Biochemist: A phenylalanine sits in a loop of our target, a PilZ domain-containing protein from Ignatzschineria, and a nanobody gathers around its ring. Both chains are numbered sequentially, with no antibody scheme.

The target is: MSNPKKIEAKFANASQVPQYYLPFLKNGGFFFNTDFPFQLNDLIILEITLPDGDPTPIKTEGRVALITAKTAETIHHITDHQGIGVAIEKEHHLLQTRINALLRMHEATTRS

The starting nanobody is: EVQLVESGGGLVQAGGSLRLSCVASGITLSGNIMAWYRQPPGNERDWVATIIFNALVYADSVKGRFTVSRDNAKNTLYLQMNSLEPEDTATYYCWDQNNMIWGQGTLVTVSS

Co-folded model of the target and the binder:
């Protein structure tokens, strides 16, 4: 039985959060670019560092909920970001609260 | 200026079909995480479907009936809605997650 893969995600600023956060997953989740051949339901150890002034990583568990495949089309290339969406396994109130605050802060700066 | 403009809503009988369009201006949709949401009368906005590169994710209530797609040449996101039910009655919104921009919505009314 192999150890779960660990993904360390460090967000440099609030504008990066909406590019990777997946709000439609039940407990939230994150998209990661990767060529590693993950499978659905693989267990992932997440260490997430948020750009809100507290550099302490949040450690939590997630499972692979979606996988983006390489496009087979070569004529009109969509930028192909091979990766995974990782659904957070259990509700994590602190993480969700901090993510929502960052999203609101970013939204306010882009609406001016 | 950045805008998302939905169209294609209307009145349709139960069992019917509609195709919604969301045309973007001031941004390019390719490569962005795009979604459809809907707001039934008197209710909160509910997630319907998301497209992440070539991955398509649907709410359970619409799986098998709705299909999301995008046409990069026309900078347009589509929602094909088949086998419509009265419970699908809502204002449908297009969302660009990367830019955190909503469209103004298009009303779909499904009569029994």
């Amino acid at each position: 039985m192999s150890n779960p893969k660990k993904i360390e995600a460090k967000f440099a600023n609030a504008s990066q959060v909406p590019q990777y956060y997946l709000p439609f997953l039940k407990n939230g989740g994150f998209f990661f670019n990767t060529d590693f051949p993950f499978q659905l339901n693989d267990l992932i150890i997440l260490e997430i560092t948020l750009p809100d002034g507290d550099p302490t990583p949040i450690k939590t568990e997630g499972r692979v909920a979606l996988i983006t495949a390489k496009t087979a089309e070569t004529i009109h290339h969509i930028t192909d970001h091979q990766g995974i969406g990782v659904a957070i396994e259990k509700e994590h109130h602190l993480l969700q609260t901090r993510i929502n605050a960052l999203l609101r802060m970013h939204e306010a700066t882009t609406r001016s | 200026e950045v805008q998302l403009v939905e169209s294609g809503g209307g009145l349709v009988q139960a069992g019917g079909s509609l195709r919604l369009s969301c045309v973007a201006s001031g941004i390019t949709l390719s490569g962005n995480i795009m979604a459809w949401y809907r707001q039934p009368p008197g209710n909160e906005r509910d997630w319907v479907a998301t497209i992440i590169f070539n991955a398509l994710v649907y709410a359970d209530s619409v799986k098998g009936r709705f299909t999301v797609s995008r046409d990069n040449a026309k900078n347009t996101l589509y929602l094909q809605m088949n086998s419509l039910e009265p419970e699908d009655t809502a204002t449908y919104y297009c969302w660009d997650q990367n830019n955190m921009i909503w469209g103004q919505g298009t009303l779909v009314t499904v009569s029994s």

What holds them together?

Structural biologist: Every structure and binding effect here is computed, not measured. That ring is the target's F24, met by the binder's W47, T50 and V57. The rest of CDR2 lies against the target's strand residues F31, L66 and T68, while CDR3 reaches its helices around P18 and L103.

Biochemist: The first step is T28K, at a CDR1 position with no steady target contact. What does it do to predicted affinity?

Structural biologist: Nothing meaningful. The lysine finds no partner either, so the starting design remains the current lead.

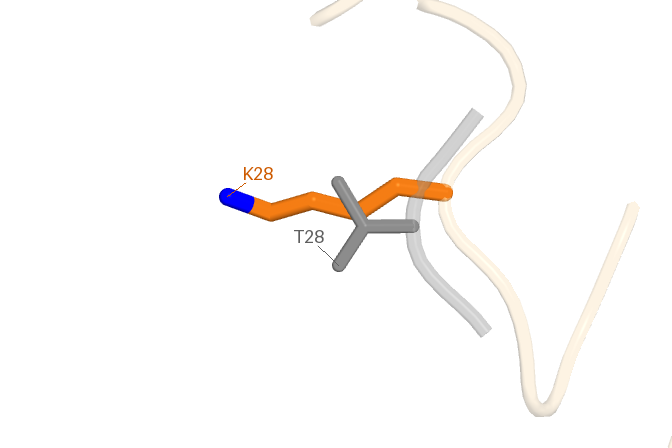
T28K has no target residue near enough to draw; close-ups show old side chains in gray, new ones in orange and target residues in blue. The close-ups each come from a single predicted structure, whose polar contacts are dashed; some don't hold up in repeat predictions, and the text doesn't count them.

Biochemist: Next is G31I+I52L+V57F+M100V. G31 has no steady contact; I52 touches the target's F31 and L66, V57 its F24, and M100 its P18, L103, H106 and E107. Better, worse or the same?

Structural biologist: Far worse, as predicted, with no reliable pose. Valine may be too short to replace methionine, but the substitutions cannot be judged separately.

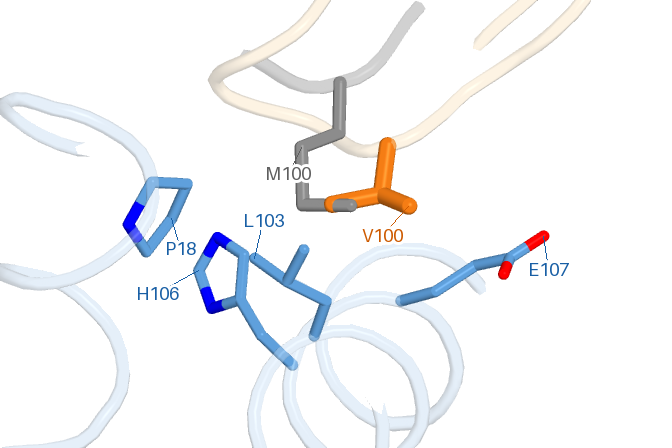
M100V is shown with target residues P18, L103, H106 and E107.

Biochemist: In CDR2, A55 only grazes the target's I67 and T68. Is A55M a stronger binder, a weaker one or unchanged?

Structural biologist: A weaker one in the prediction. The model cannot place it confidently; perhaps a long side chain lacks room beside that strand.

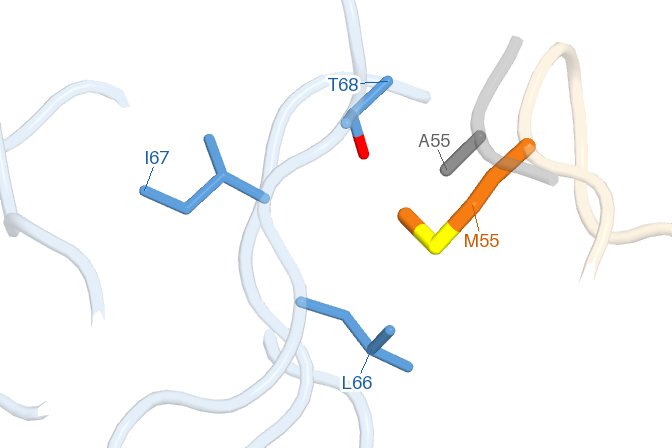
A55M is shown with target residues L66, I67 and T68.

Biochemist: V57, also in CDR2, rests on the target's F24. Does V57G help, hurt or make no difference?

Structural biologist: It hurts predicted binding, and the pose becomes uncertain. Glycine probably leaves the ring less covered and loosens the backbone.

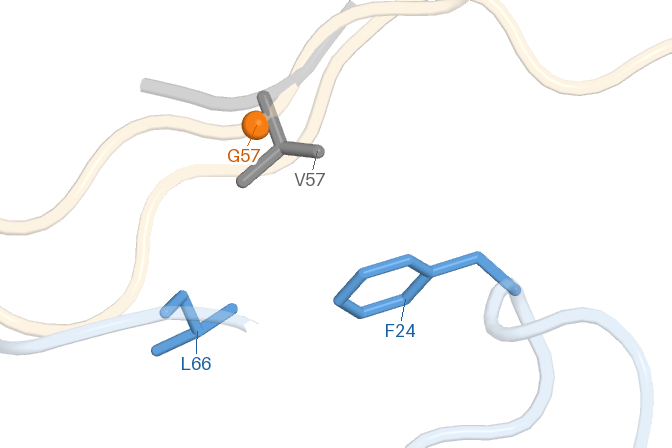
V57G is shown with target residues F24 and L66.

Biochemist: Take G31H+T50V+F53L+N54F. G31 is free, T50 touches the target's F24, F53 its F31, T68 and H81, and N54 packs against its A69 and hydrogen-bonds to that backbone. What happens to affinity?

Structural biologist: It is predicted to fall sharply, with no convincing pose. Phenylalanine cannot make asparagine's hydrogen bond, which may be part of the cost.

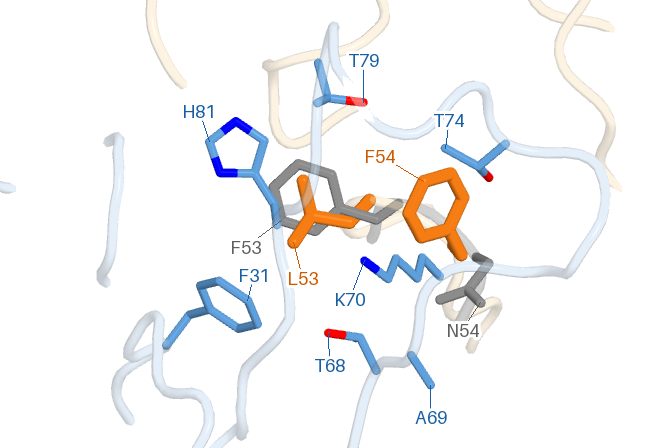
F53L and N54F are shown with target residues including F31, T68, A69 and H81.

Biochemist: How does A55H compare with the current lead, where alanine just brushes the target's I67 and T68?

Structural biologist: It is predicted to bind worse. Histidine does reach the target's L66, so an added contact is no guarantee of improvement. As with methionine, bulk may be the problem.

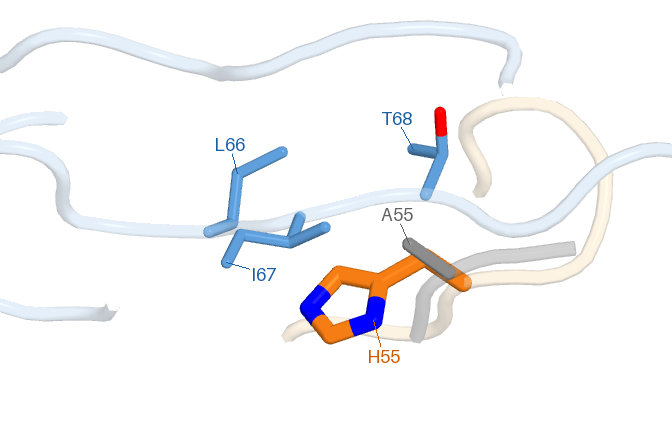
A55H is shown with target residues L66, I67 and T68.

Biochemist: F53L+N54W+Q97W+M100Y alters the CDR2 contacts around the target's F31 and A69, and M100's helix contacts. It also replaces Q97, which touches the target's P23 and hydrogen-bonds to its P18 and Y21 backbone. Stronger, weaker or unchanged?

Structural biologist: Much weaker by prediction, and no dependable pose emerges. Large rings may fit poorly where slim amides bond to backbone, though no substitution is isolated.

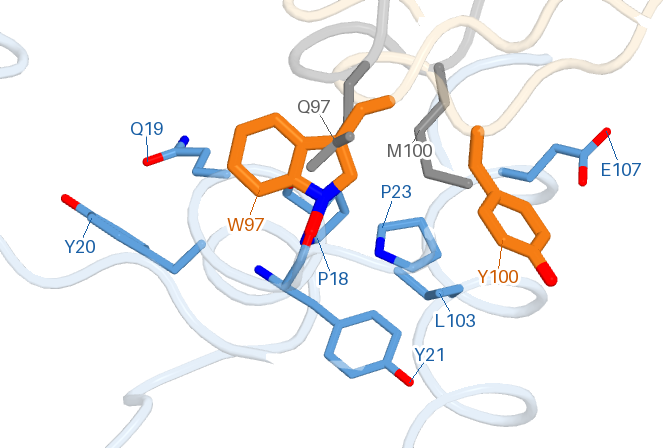
Q97W and M100Y are shown with target residues including P18, Y21, P23, L103 and E107.

Biochemist: Rate I33D+I52D+N54Q+A55L. The binder's I33, in CDR1, skims the target's Q19 and L22. I52 meets its F31 and L66, N54 bonds to its A69, and A55 grazes the strand.

Structural biologist: It hurts badly in the model, leaving the pose unresolved. Burying aspartate against hydrophobic residues is generally costly, which is one plausible contributor.

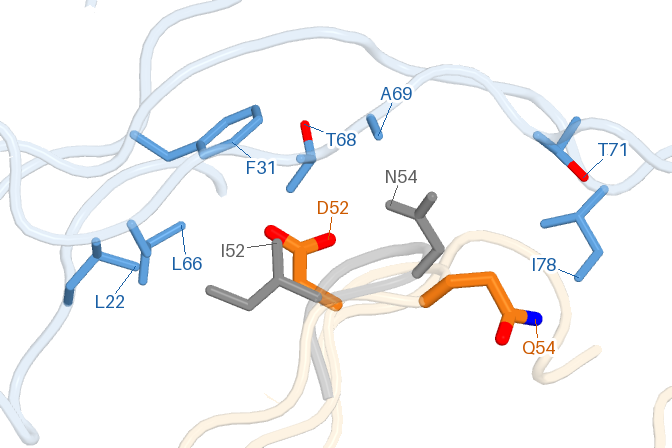
N54Q and I52D, laid onto the earlier design's pose, are shown with target residues including F31, L66, T68 and A69.

Biochemist: In G31D+I33G+F53I+N98D, G31 has no partner, I33 and CDR3's N98 lie lightly near the target's Q19, and F53 sits on its F31, T68 and H81. What does this do to affinity?

Structural biologist: It lowers predicted affinity greatly. With no trustworthy pose, I can only suggest that lost packing, added negative charge or both are responsible.

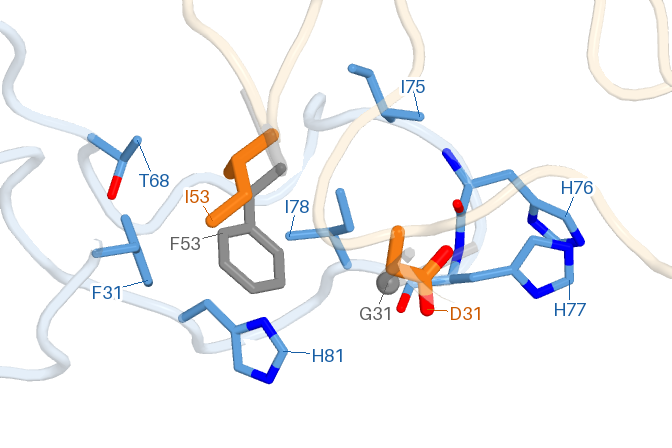
F53I and G31D are shown with target residues including F31, T68, H76 and H81.

Biochemist: A55T replaces the alanine at the edge of the target's I67 and T68. Better, worse or the same?

Structural biologist: About the same, computationally. Threonine touches the target's L66, while the binder's N54 stops packing against A69. The gain and loss may cancel.

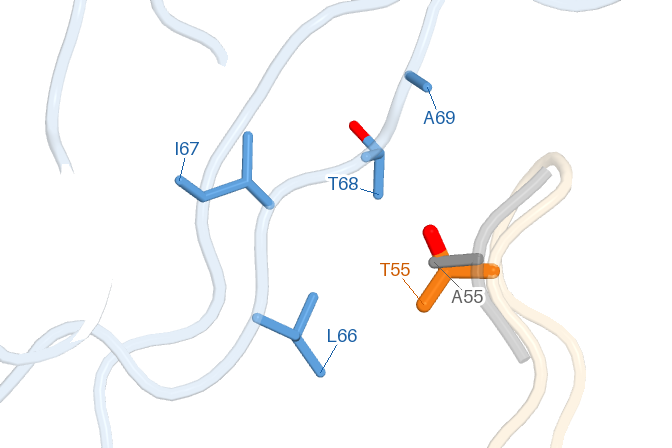
A55T is shown with target residues L66, I67, T68 and A69.

Biochemist: And where would you put A55V, at that same lightly touching position: stronger, weaker or no change?

Structural biologist: No change is predicted. Valine rests on the target's T68, and N54 again loses its packing. Compact side chains seem tolerated here and larger ones less so. The starting design is still the current lead.

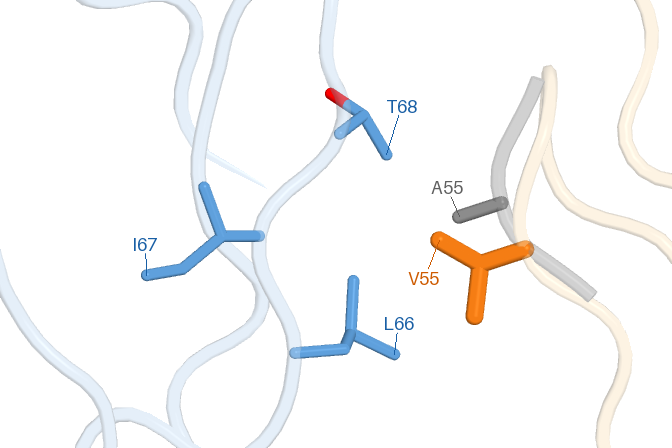
A55V is shown with target residues L66, I67 and T68.

Biochemist: Now L29K+I52L+F53L+M100V. L29, in CDR1, has no steady contact, I52 and F53 share the target's F31, and M100 lies against its helices. Helpful, harmful or neutral?

Structural biologist: Harmful in the prediction, without a settled pose. Smaller side chains at 53 and 100 could leave gaps, but the blame cannot be assigned.

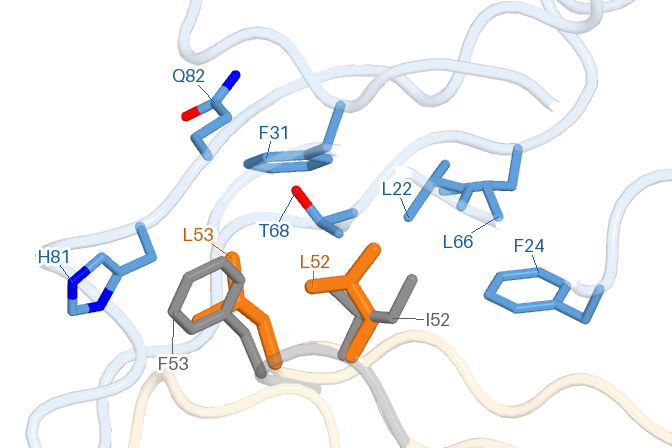
F53L and I52L are shown with target residues including F24, F31, L66 and T68.

Biochemist: F53R exchanges the ring lying on the target's F31, T68 and H81 for a long, positive side chain. What does that do to affinity?

Structural biologist: It raises predicted affinity greatly, and this becomes the current lead. Arginine gives up H81, keeps the packing on F31 and T68, and hydrogen-bonds to the target's N33. It likely suits a spot that is hydrophobic along the way and polar at the end.

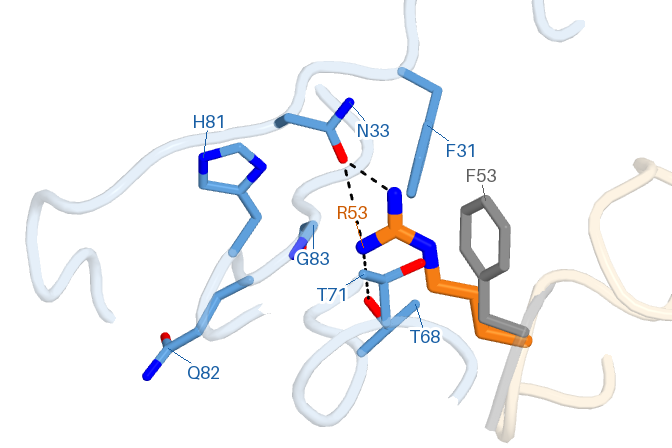
F53R is shown with target residues including F31, N33, T68 and H81.

Biochemist: On that lead, L29K alone replaces a leucine with no steady partner. Better, worse or the same?

Structural biologist: Predicted binding is about the same, so it is not kept. Lysine makes no steady contact. Elsewhere, I52 picks up the target's L66, and R53 touches its K70 and bonds to its A69 backbone, without evident benefit.

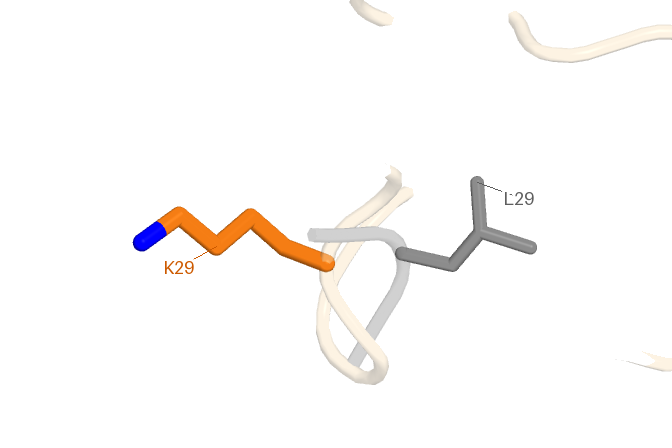
L29K has no target residue close enough to be drawn.

Biochemist: Consider L29F+N32L+I33F+I52L. In CDR1, L29 and N32 lack steady contacts and I33 skims the target's Q19 and L22. I52 now touches its F24 and F31. Stronger, weaker or unchanged?

Structural biologist: A stronger predicted binder, and the new current lead. The pose shifts. The binder's F29 makes a backbone hydrogen bond to the target's H76, L32 packs against I78, F33 covers L22 and F24, and L52 keeps F31. In CDR3, N98 gains hydrogen bonds to the target's Q19, and Q97 packs against P23. Drawing CDR1 onto hydrophobic surface probably helps, but the credit belongs to the whole set.

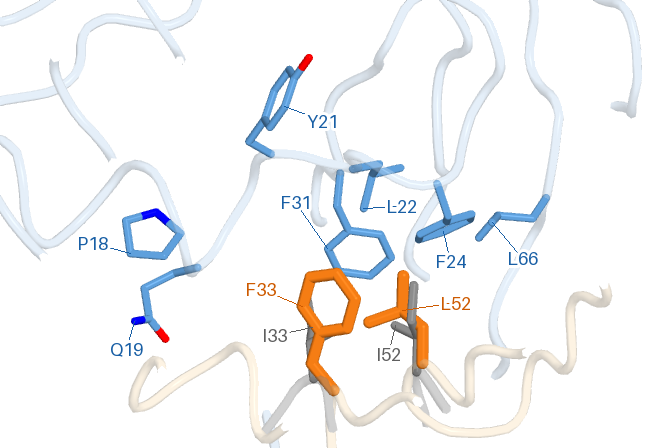
I52L and I33F are shown with target residues including Q19, L22, F24 and F31.

Biochemist: Rate S30N+T50P+L52F+R53K. S30 grazes the target's H76, T50 touches its F24 and L52 its F31, and R53 lies on F31 and T68 while bonding to N33.

Structural biologist: It hurts predicted binding severely. N30 reaches the target's I78, P50 stays on F24, and F52 moves to L22 and F24. K53 keeps its packing, forms a salt bridge with the target's D80 and bonds to the H81 backbone, while the binder's N75 bonds to H76. But the bonds to the target's N33 and Q19 vanish. Those losses may outweigh the gains, and proline may strain CDR2.

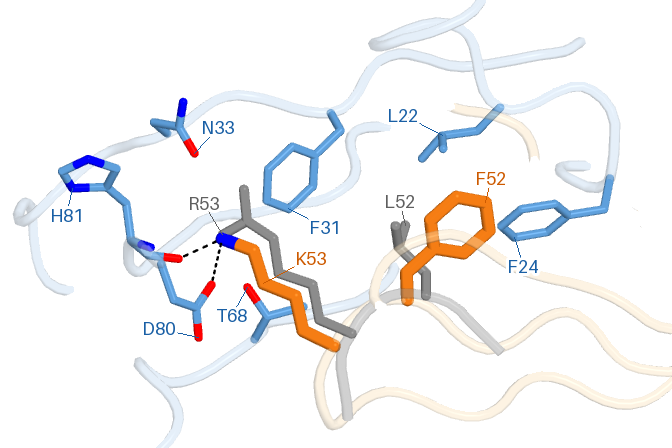
R53K and L52F are shown with target residues including F24, F31, N33 and D80.

Biochemist: R53E reverses the charge of the residue that packs against the target's F31 and T68 and bonds to its N33. What happens to affinity?

Structural biologist: The predicted drop is large. Glutamate still touches F31 and T68, bonds to T68 and reaches T74 and I75, but the pose shifts and the bonds to N33 and Q19 are lost. It may be too short for N33, and its charge may sit poorly near the target's D80.

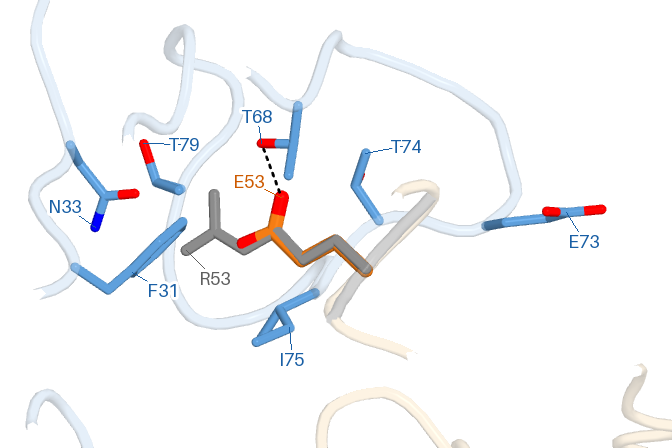
R53E is shown with target residues including F31, N33, T68, T74 and I75.

Biochemist: Which design is best overall?

Structural biologist: The one carrying L29F+N32L+I33F+I52L+F53R. It is predicted to bind far better than the start, with moderate confidence in the interface.

Its sequence is: EVQLVESGGGLVQAGGSLRLSCVASGITFSGLFMAWYRQPPGNERDWVATILRNALVYADSVKGRFTVSRDNAKNTLYLQMNSLEPEDTATYYCWDQNNMIWGQGTLVTVSS

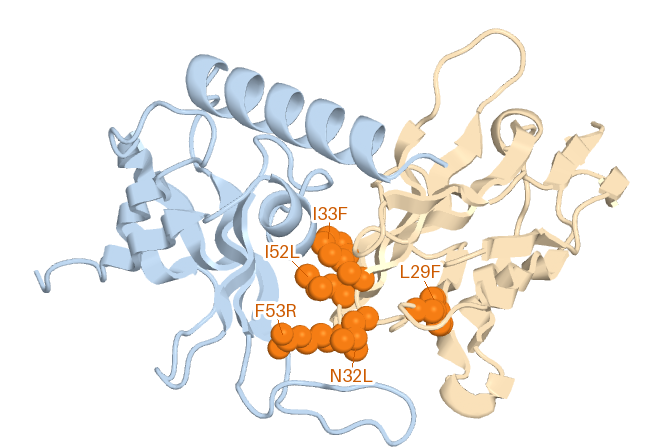
The final complex has the target in pale blue and the binder in pale orange, with side chains that differ from the start as orange spheres.

Biochemist: So what does this target want from a binder?

Structural biologist: The predictions favor hydrophobic cover for the target's L22, F24, F31 and I78, supplied by the binder's L32, F33, W47, T50, L52 and V57. At binder position 53 they favor arginine, which packs and also reaches the target's N33. The best design keeps amides at 54, 97 and 98 for hydrogen bonds to the target's A69, P18, Y21 and Q19, and methionine at 100 against the helices, although those positions change only in combinations.

They argue against glutamate at 53, glycine at 57, and methionine or histidine at 55, where a compact residue suffices. Lysine at 28 or 29 brings no predicted gain, and replacing several established contacts at once consistently fares poorly.